Student: Which surface of the target does this minibinder cover? The target is a response regulator from Prosthecochloris, and the binder has 91 residues.

Target sequence: MKILVIDDDDAVLNYIREILRHDGFNVLTTDNGSTAFEKLARNCDVTAVITDIIMPEEEGIEIIKKIKSEHPHIKIVAISGGGKMSPQSYLQLAYAVGADATLRKPFGHKELLNTLQNL

Starting binder: SKPFSPEEEDRRERLLADGLSRFLIKLGKNSEQAGSPAVQKAIAEMKKSRRTNLPGEAKIAVVVAALQLMTPAQKSAFVKEYVKLKRKYMN

Computed backbone of the complex, before any changes:
């Protein structure tokens, strides 16, 4: 299973990558949507995307909709930053526009892996 | 970094949600599904939300419920409006 992770926070990218690699997943990472779409075009074997929906320079909601339009078979997990700037309603918006699961930061190993298992 | 207090964030979120509701009401009324009881109910709930002093998150929940009834084309139109209104109100 090959997974693309999109988050502008390097610490989050590294955290998710280490969890997934430990469990035998092939992982690609990027910190922006433009590079994400380039990687998807070059890697037709990506079956899931994990993306932050609240990023300063890019609209995660727009990224989700575009992935579902261009790669309808790809399963999408939307994640949000912790704290009061990441209301639960934005995760529900992600779900409404095509996310297959949502995950609120902070999350642990078990929560991430269970979310992927239930896709 | 966060430029707004929680109270200002909520005020802006209410403006965003009400703008999205207005947009979705127009889409629903002009759709082939306008006669559907589910669509009519969603329109009524969004109209009620726009005239009620609800927290922003509650108003967004009404928007999310309405989105469940939208076609892929309508959802694409919604995303464009969402980006526009978010820039207007959450900037």
């Amino acid at each position: 299973m090959k997974i693309l992770v999109i988050d502008d926070d390097d610490a989050v990218l590294n955290y998710i990558r280490e969890i997934l690699r430990h469990d035998g997943f092939n992982v690609l990472t990027t910190d922006n949507g433009s590079t994400a779409f380039e990687k998807l075009a070059r890697n037709c074997d990506v079956t899931a995307v994990i993306t932050d929906i609240i990023m300063p320079e890019e609209e995660g909601i727009e990224i989700i909709k575009k992935i579902k339009s261009e790669h309808p078979h790809i399963k999408i997990v939307a994640i949000s930053g912790g704290g009061k700037m990441s209301p639960q309603s934005y995760l529900q918006l992600a779900y409404a526009v095509g996310a297959d699961a949502t995950l609120r930061k902070p999350f642990g190993h078990k929560e991430l892996l269970n979310t992927l298992q239930n896709l | 970094s966060k430029p707004f207090s929680p109270e200002e964030e909520d005020r802006r979120e209410r403006l965003l949600a009400d703008g999205l509701s207005r947009f979705l009401i127009k889409l629903g009324k002009n759709s082939e599904q306008a006669g559907s009881p589910a669509v009519q109910k969603a329109i009524a709930e969004m109209k009620k939300s726009r005239r009620t002093n609800l927290p922003g998150e509650a108003k967004i929940a009404v928007v999310v419920a309405a989105l469940q009834l939208m076609t892929p084309a309508q959802k694409s139109a919604f995303v464009k409006e969402y980006v526009k209104l978010k820039r207007k109100y959450m900037n």

Tutor: It covers two helices and nearby loops, where the target's I61, Y90, L93, A96 and V97 form a largely hydrophobic patch bordered by charged E59, E62 and K65. Every structure and outcome here reflects a computed picture of the interface, with no laboratory measurement behind it.

Student: With the starting binder as the reference, how does Y82P/K86L fare?

Tutor: It is predicted to diminish binding. In the reference's fourth helix, Y82 rests against target I61, Y90 and L93, while K86 forms a salt bridge with target E59. The candidate has no reliable placement. Proline may distort the helix, and leucine cannot pair with an acid, but their effects are inseparable here.

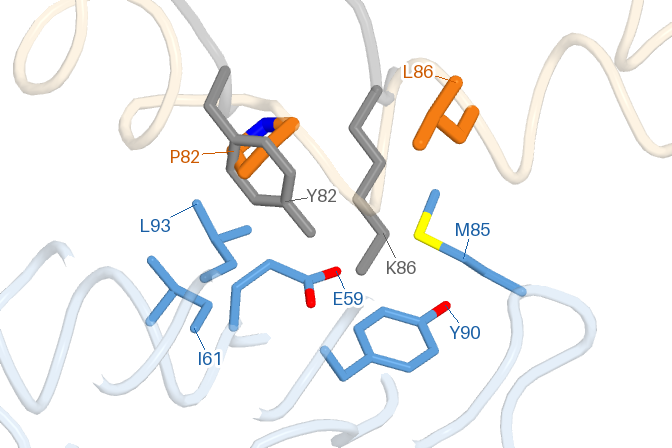
Y82P/K86L near target E59, I61, Y90 and L93, with old side chains gray, new ones orange and target residues blue. Here and below, any dashes link polar atoms that lie close in one sampled model; the text goes by what most predictions agree on, which may be fewer bonds.

Student: What about K2I/L16F?

Tutor: Predicted binding is essentially unchanged, so the reference stays. Binder F16, in the first helix, lies against target Y90, which leucine only grazes, while loop position 2 loses a marginal contact with target K84. Extra contact need not bring a benefit.

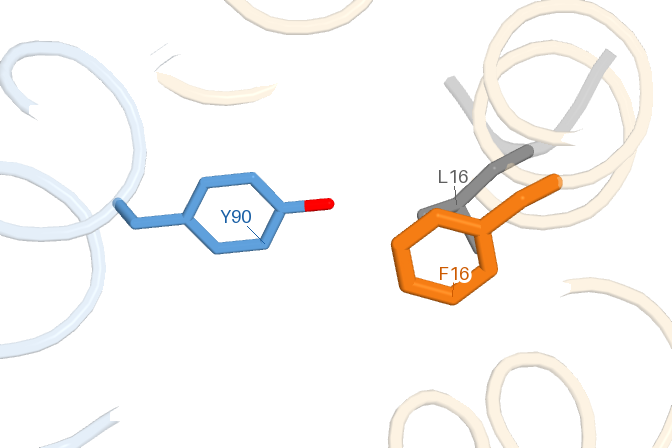
L16F beside target Y90.

Student: And E57K/Y82F?

Tutor: This pair is expected to enhance affinity greatly and becomes the reference. Binder F82 keeps tyrosine's neighbors and adds target E59 and M85, so the site may prefer a ring without a hydroxyl. In the third helix, K57 gives up a backbone hydrogen bond to target S89, while binder E9 and E13 gain contacts with target S86. Either substitution could be responsible.

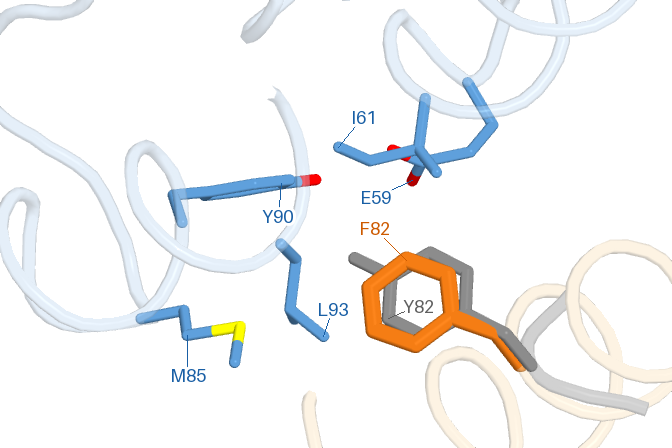
Y82F among target E59, I61, M85, Y90 and L93.

Student: What does E9P/I60A do?

Tutor: It is predicted to impair binding severely. In the reference, E9 in the first helix touches target S86, and I60 in the third meets target M85 and S89. No dependable complex emerges for the candidate, perhaps because proline disturbs its helix and alanine leaves a gap.

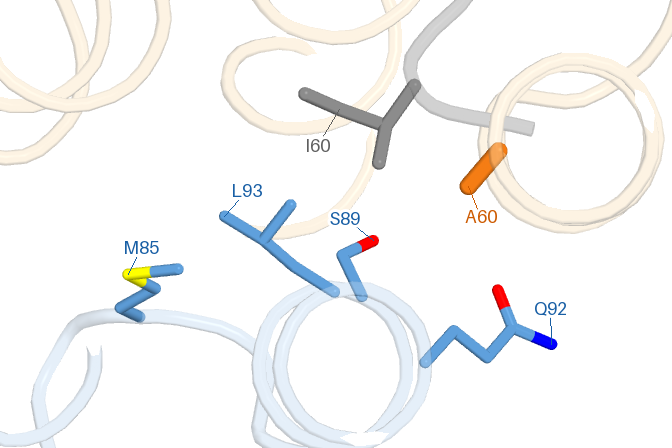
I60A with target M85, S89, Q92 and L93.

Student: How about E9Q/S76D?

Tutor: Binding is predicted to improve, and both substitutions carry forward. Binder Q9 still touches target S86 and adds hydrogen bonds to the backbone of G83 and K84; unlike glutamate, its amide can donate such bonds. In the fourth helix, D76 replaces serine's hydrogen bond to target K65 with a salt bridge. Both plausibly contribute.

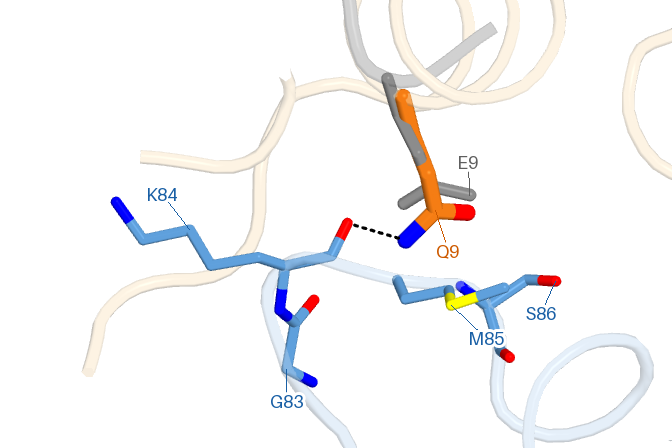
E9Q alongside target G83, K84, M85 and S86.

Student: Where does D76V/F82L stand?

Tutor: It is expected to reduce affinity sharply, and its position on the target is uncertain. Valine cannot reproduce the salt bridge to target K65, and leucine probably fills the space among target I61, M85, Y90 and L93 less completely than a broad aromatic ring.

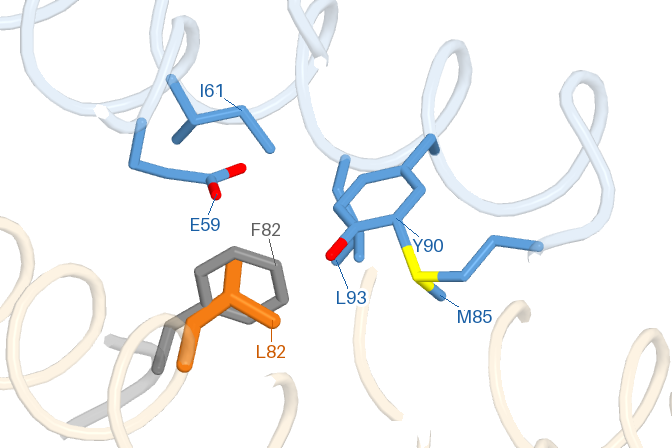
F82L amid target I61, M85, Y90 and L93.

Student: What happens with Q9L/D76N?

Tutor: This candidate is predicted to diminish binding. Binder L9 leans on target M85 and S86 but loses glutamine's bonds to the loop backbone. Binder N76 makes a hydrogen bond to target K65 in place of the salt bridge. Both positions stay in contact, apparently with less suitable chemistry.

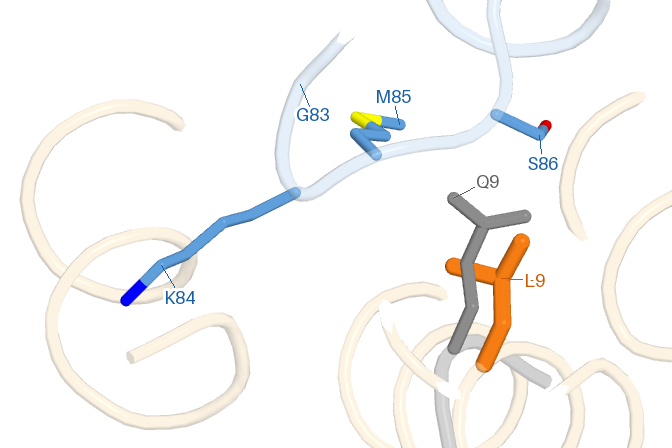
Q9L next to target G83, K84, M85 and S86.

Student: And E13R/F82Y?

Tutor: The pair is predicted to impair binding greatly, leaving no trustworthy bound arrangement. The reference's E13, in the first helix, hydrogen bonds to target S86 and S89, and arginine's side chain cannot take over as an acceptor. Position 82 regains its hydroxyl, but the starting binder docks with tyrosine there, so that alone may not explain the result.

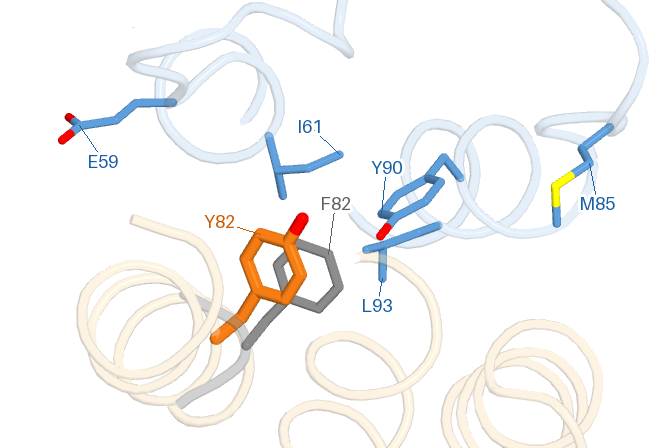
F82Y with target E59, I61, M85, Y90 and L93.

Student: What is the outlook for V79H/K86R?

Tutor: It is expected to reduce affinity substantially. In the reference's fourth helix, V79 sits against target E62 and K65, while K86 bonds to target E59 and Y90. Larger side chains may crowd these sites, though the candidate cannot be placed well enough to tell.

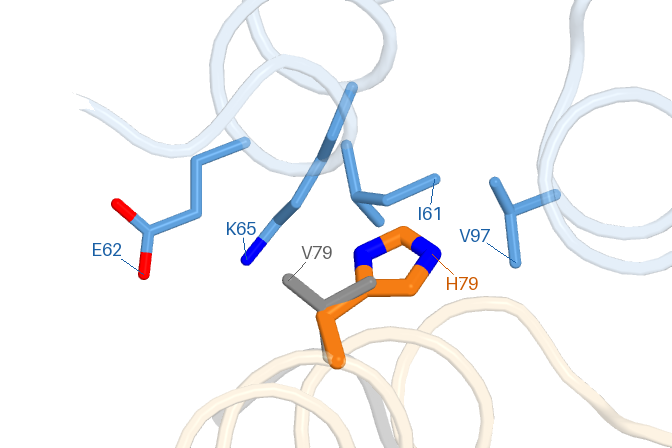
V79H near target I61, E62, K65 and V97.

Student: How does V79K/M90W compare?

Tutor: It is predicted to diminish binding steeply, again without a credible docked structure. Lysine at binder position 79 would bring positive charge near target K65. At the end of the same helix, flexible M90 lies against target K84 and M85, where a rigid tryptophan might not fit.

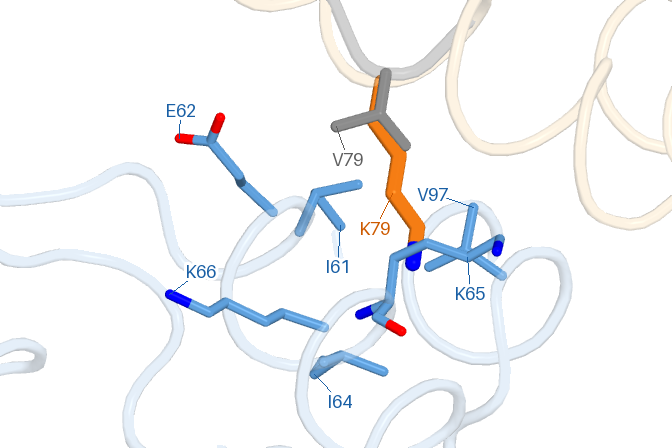
V79K laid onto the earlier design's pose, with target I61, E62, K65, K66 and V97.

Student: What about F4L/E13L?

Tutor: This is predicted to impair binding markedly. Binder loop position 4 touches target K84 either way. Binder L13, however, keeps only target M85 and loses the hydrogen bonds to S86 and S89, which seems the likelier cause. Binder R12 also ends up close to the similarly charged target K84.

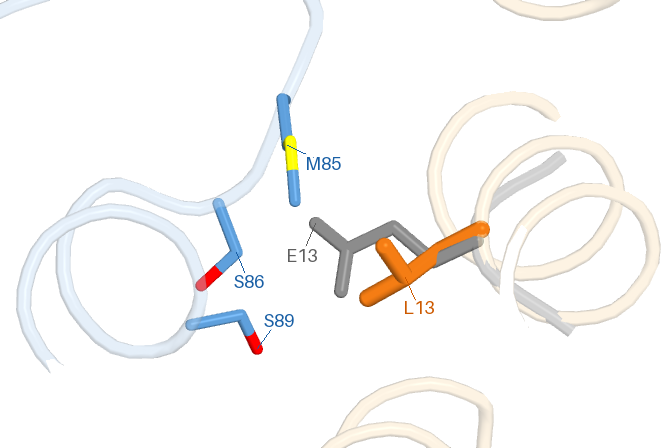
E13L beside target M85, S86 and S89.

Student: And V64I/K75L?

Tutor: It is expected to reduce affinity greatly. In the third helix, V64 touches target Q92 and L93, but isoleucine retains only Q92. In the fourth, L75 meets target K65 and V97 but lacks lysine's hydrogen bond to the A96 backbone. Binder Q9 and E13 lose contacts too, suggesting that the disturbance spreads across the interface.

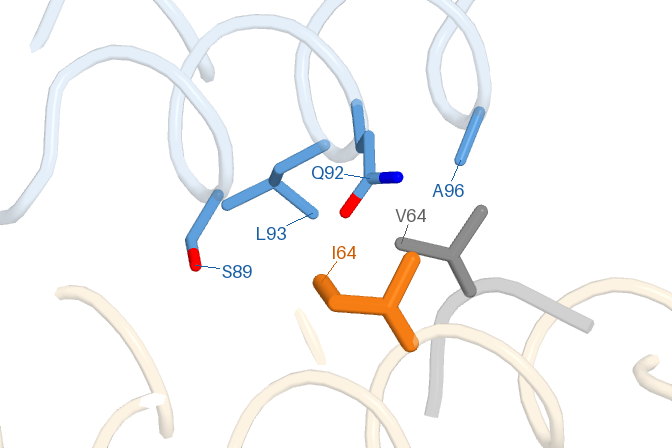
V64I with target S89, Q92, L93 and A96.

Student: What comes of S1Y/E13A?

Tutor: Binding is predicted to diminish sharply. Binder position 1 loses only a glancing contact with target K84, whereas alanine at 13 gives up glutamate's hold on target M85, S86 and S89. Binder Q9 also loses its bond to the target K84 backbone. Every candidate replacing E13 suffers, which implicates that glutamate, although each carries a second substitution.

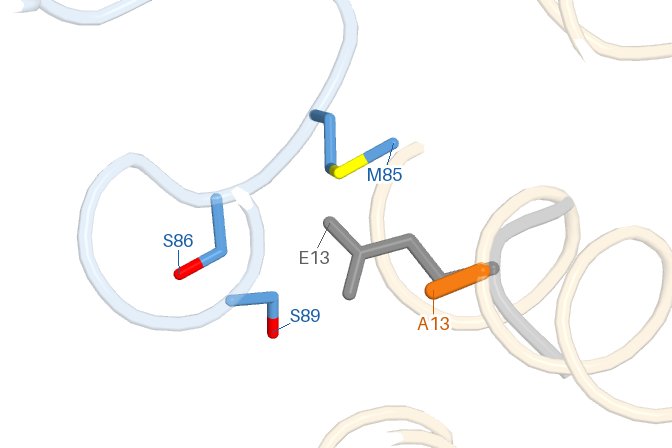
E13A near target M85, S86 and S89.

Student: How does L20I/P72D do?

Tutor: It is predicted to boost binding and becomes the reference. Early in the fourth helix, P72 merely brushes target K65, whereas D72 forms a salt bridge with it, joining binder D76. Position 20 in the first helix has no persistent target contact before or after, and binder F78 loses target L93. The new charge pair is the likeliest explanation, though I20 could act within the fold.

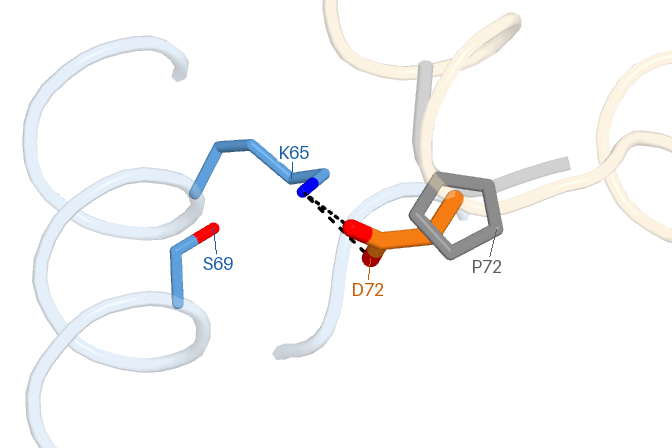
P72D alongside target K65 and S69.

Student: What about P3E/K86R?

Tutor: That pair is expected to reduce affinity. Binder loop position 3 makes no lasting target contact either way, and R86 preserves lysine's bonds to target E59 and Y90. Target M85 loses contact with binder F82 and gains it with Q9, but the contacts offer no clear explanation.

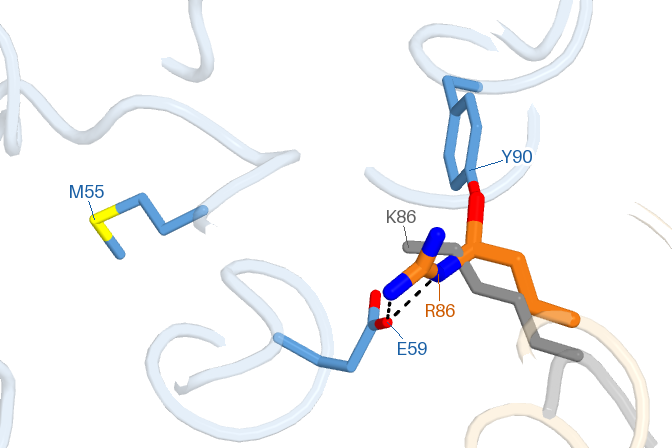
K86R with target M55, E59 and Y90.

Student: And M90R/N91Q?

Tutor: It is predicted to impair binding. Binder R90 trades methionine's packing against target K84 and M85 for a probably repulsive approach to K84, and terminal position 91 loses its faint touch there. Binder Q9, I60 and F82 shed contacts as well.

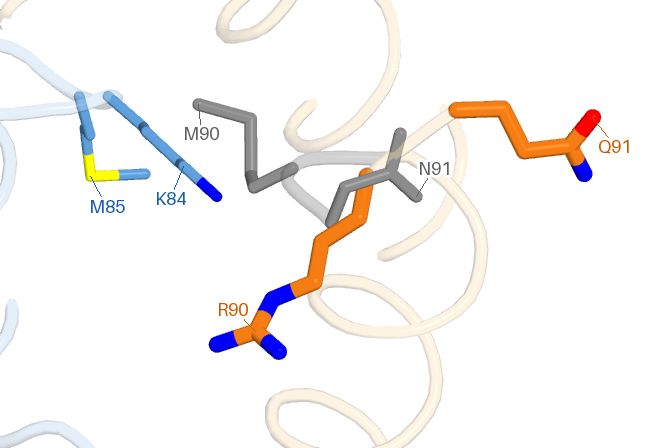
M90R/N91Q beside target K84 and M85.

Student: How does Q9A/V79P turn out?

Tutor: It is predicted to diminish binding greatly. Binder A9 loses glutamine's bonds to the target G83 and K84 backbone. Binder P79 keeps target E62 and K65 and adds I61, yet the salt bridge from binder D72 to target K65 disappears, possibly because proline distorts the fourth helix.

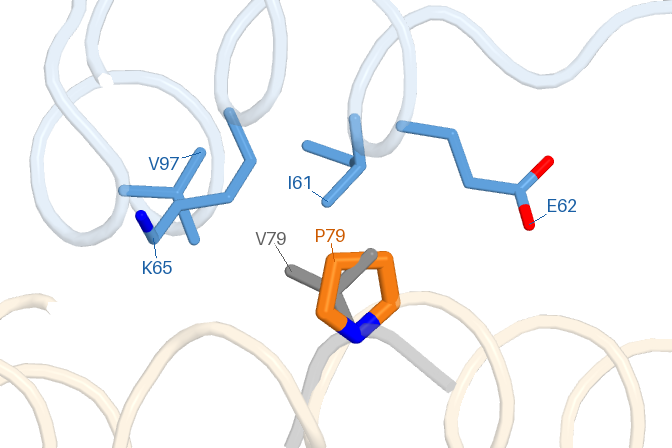
V79P among target I61, E62, K65 and V97.

Student: Which design is best overall?

Tutor: The reference carrying E9Q/L20I/E57K/P72D/S76D/Y82F, a combination expected to enhance affinity greatly over the start.

Its sequence is: SKPFSPEEQDRRERLLADGISRFLIKLGKNSEQAGSPAVQKAIAEMKKSRRTNLPGKAKIAVVVAALQLMTDAQKDAFVKEFVKLKRKYMN

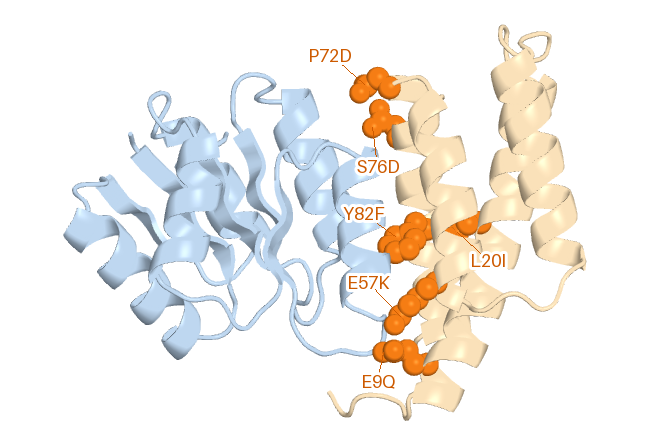
The whole final complex, with the target pale blue, the binder pale orange and side chains that differ from the start as orange spheres.

Student: So what does this target want from a binder?

Tutor: The predictions favor a nonpolar center with well-matched polar edges, though paired substitutions leave individual roles inferred. At the center, binder F82 sits among target I61, M85, Y90 and L93, supported by aliphatic I60, V64, L67 and V79. Along the target's G83 to S86 loop, they favor an amide at binder position 9, a carboxylate at 13 and methionine at 90. Acids at binder positions 72 and 76 complement target K65, while lysines at 75 and 86 reach the target's A96 backbone and E59, respectively.

They argue against putting proline within the contacting helices, replacing hydrogen-bonding side chains with nonpolar ones, enlarging the valines at binder positions 64 and 79, removing the ring at 82, and adding positive charge at 79 or 90, beside the target's lysines.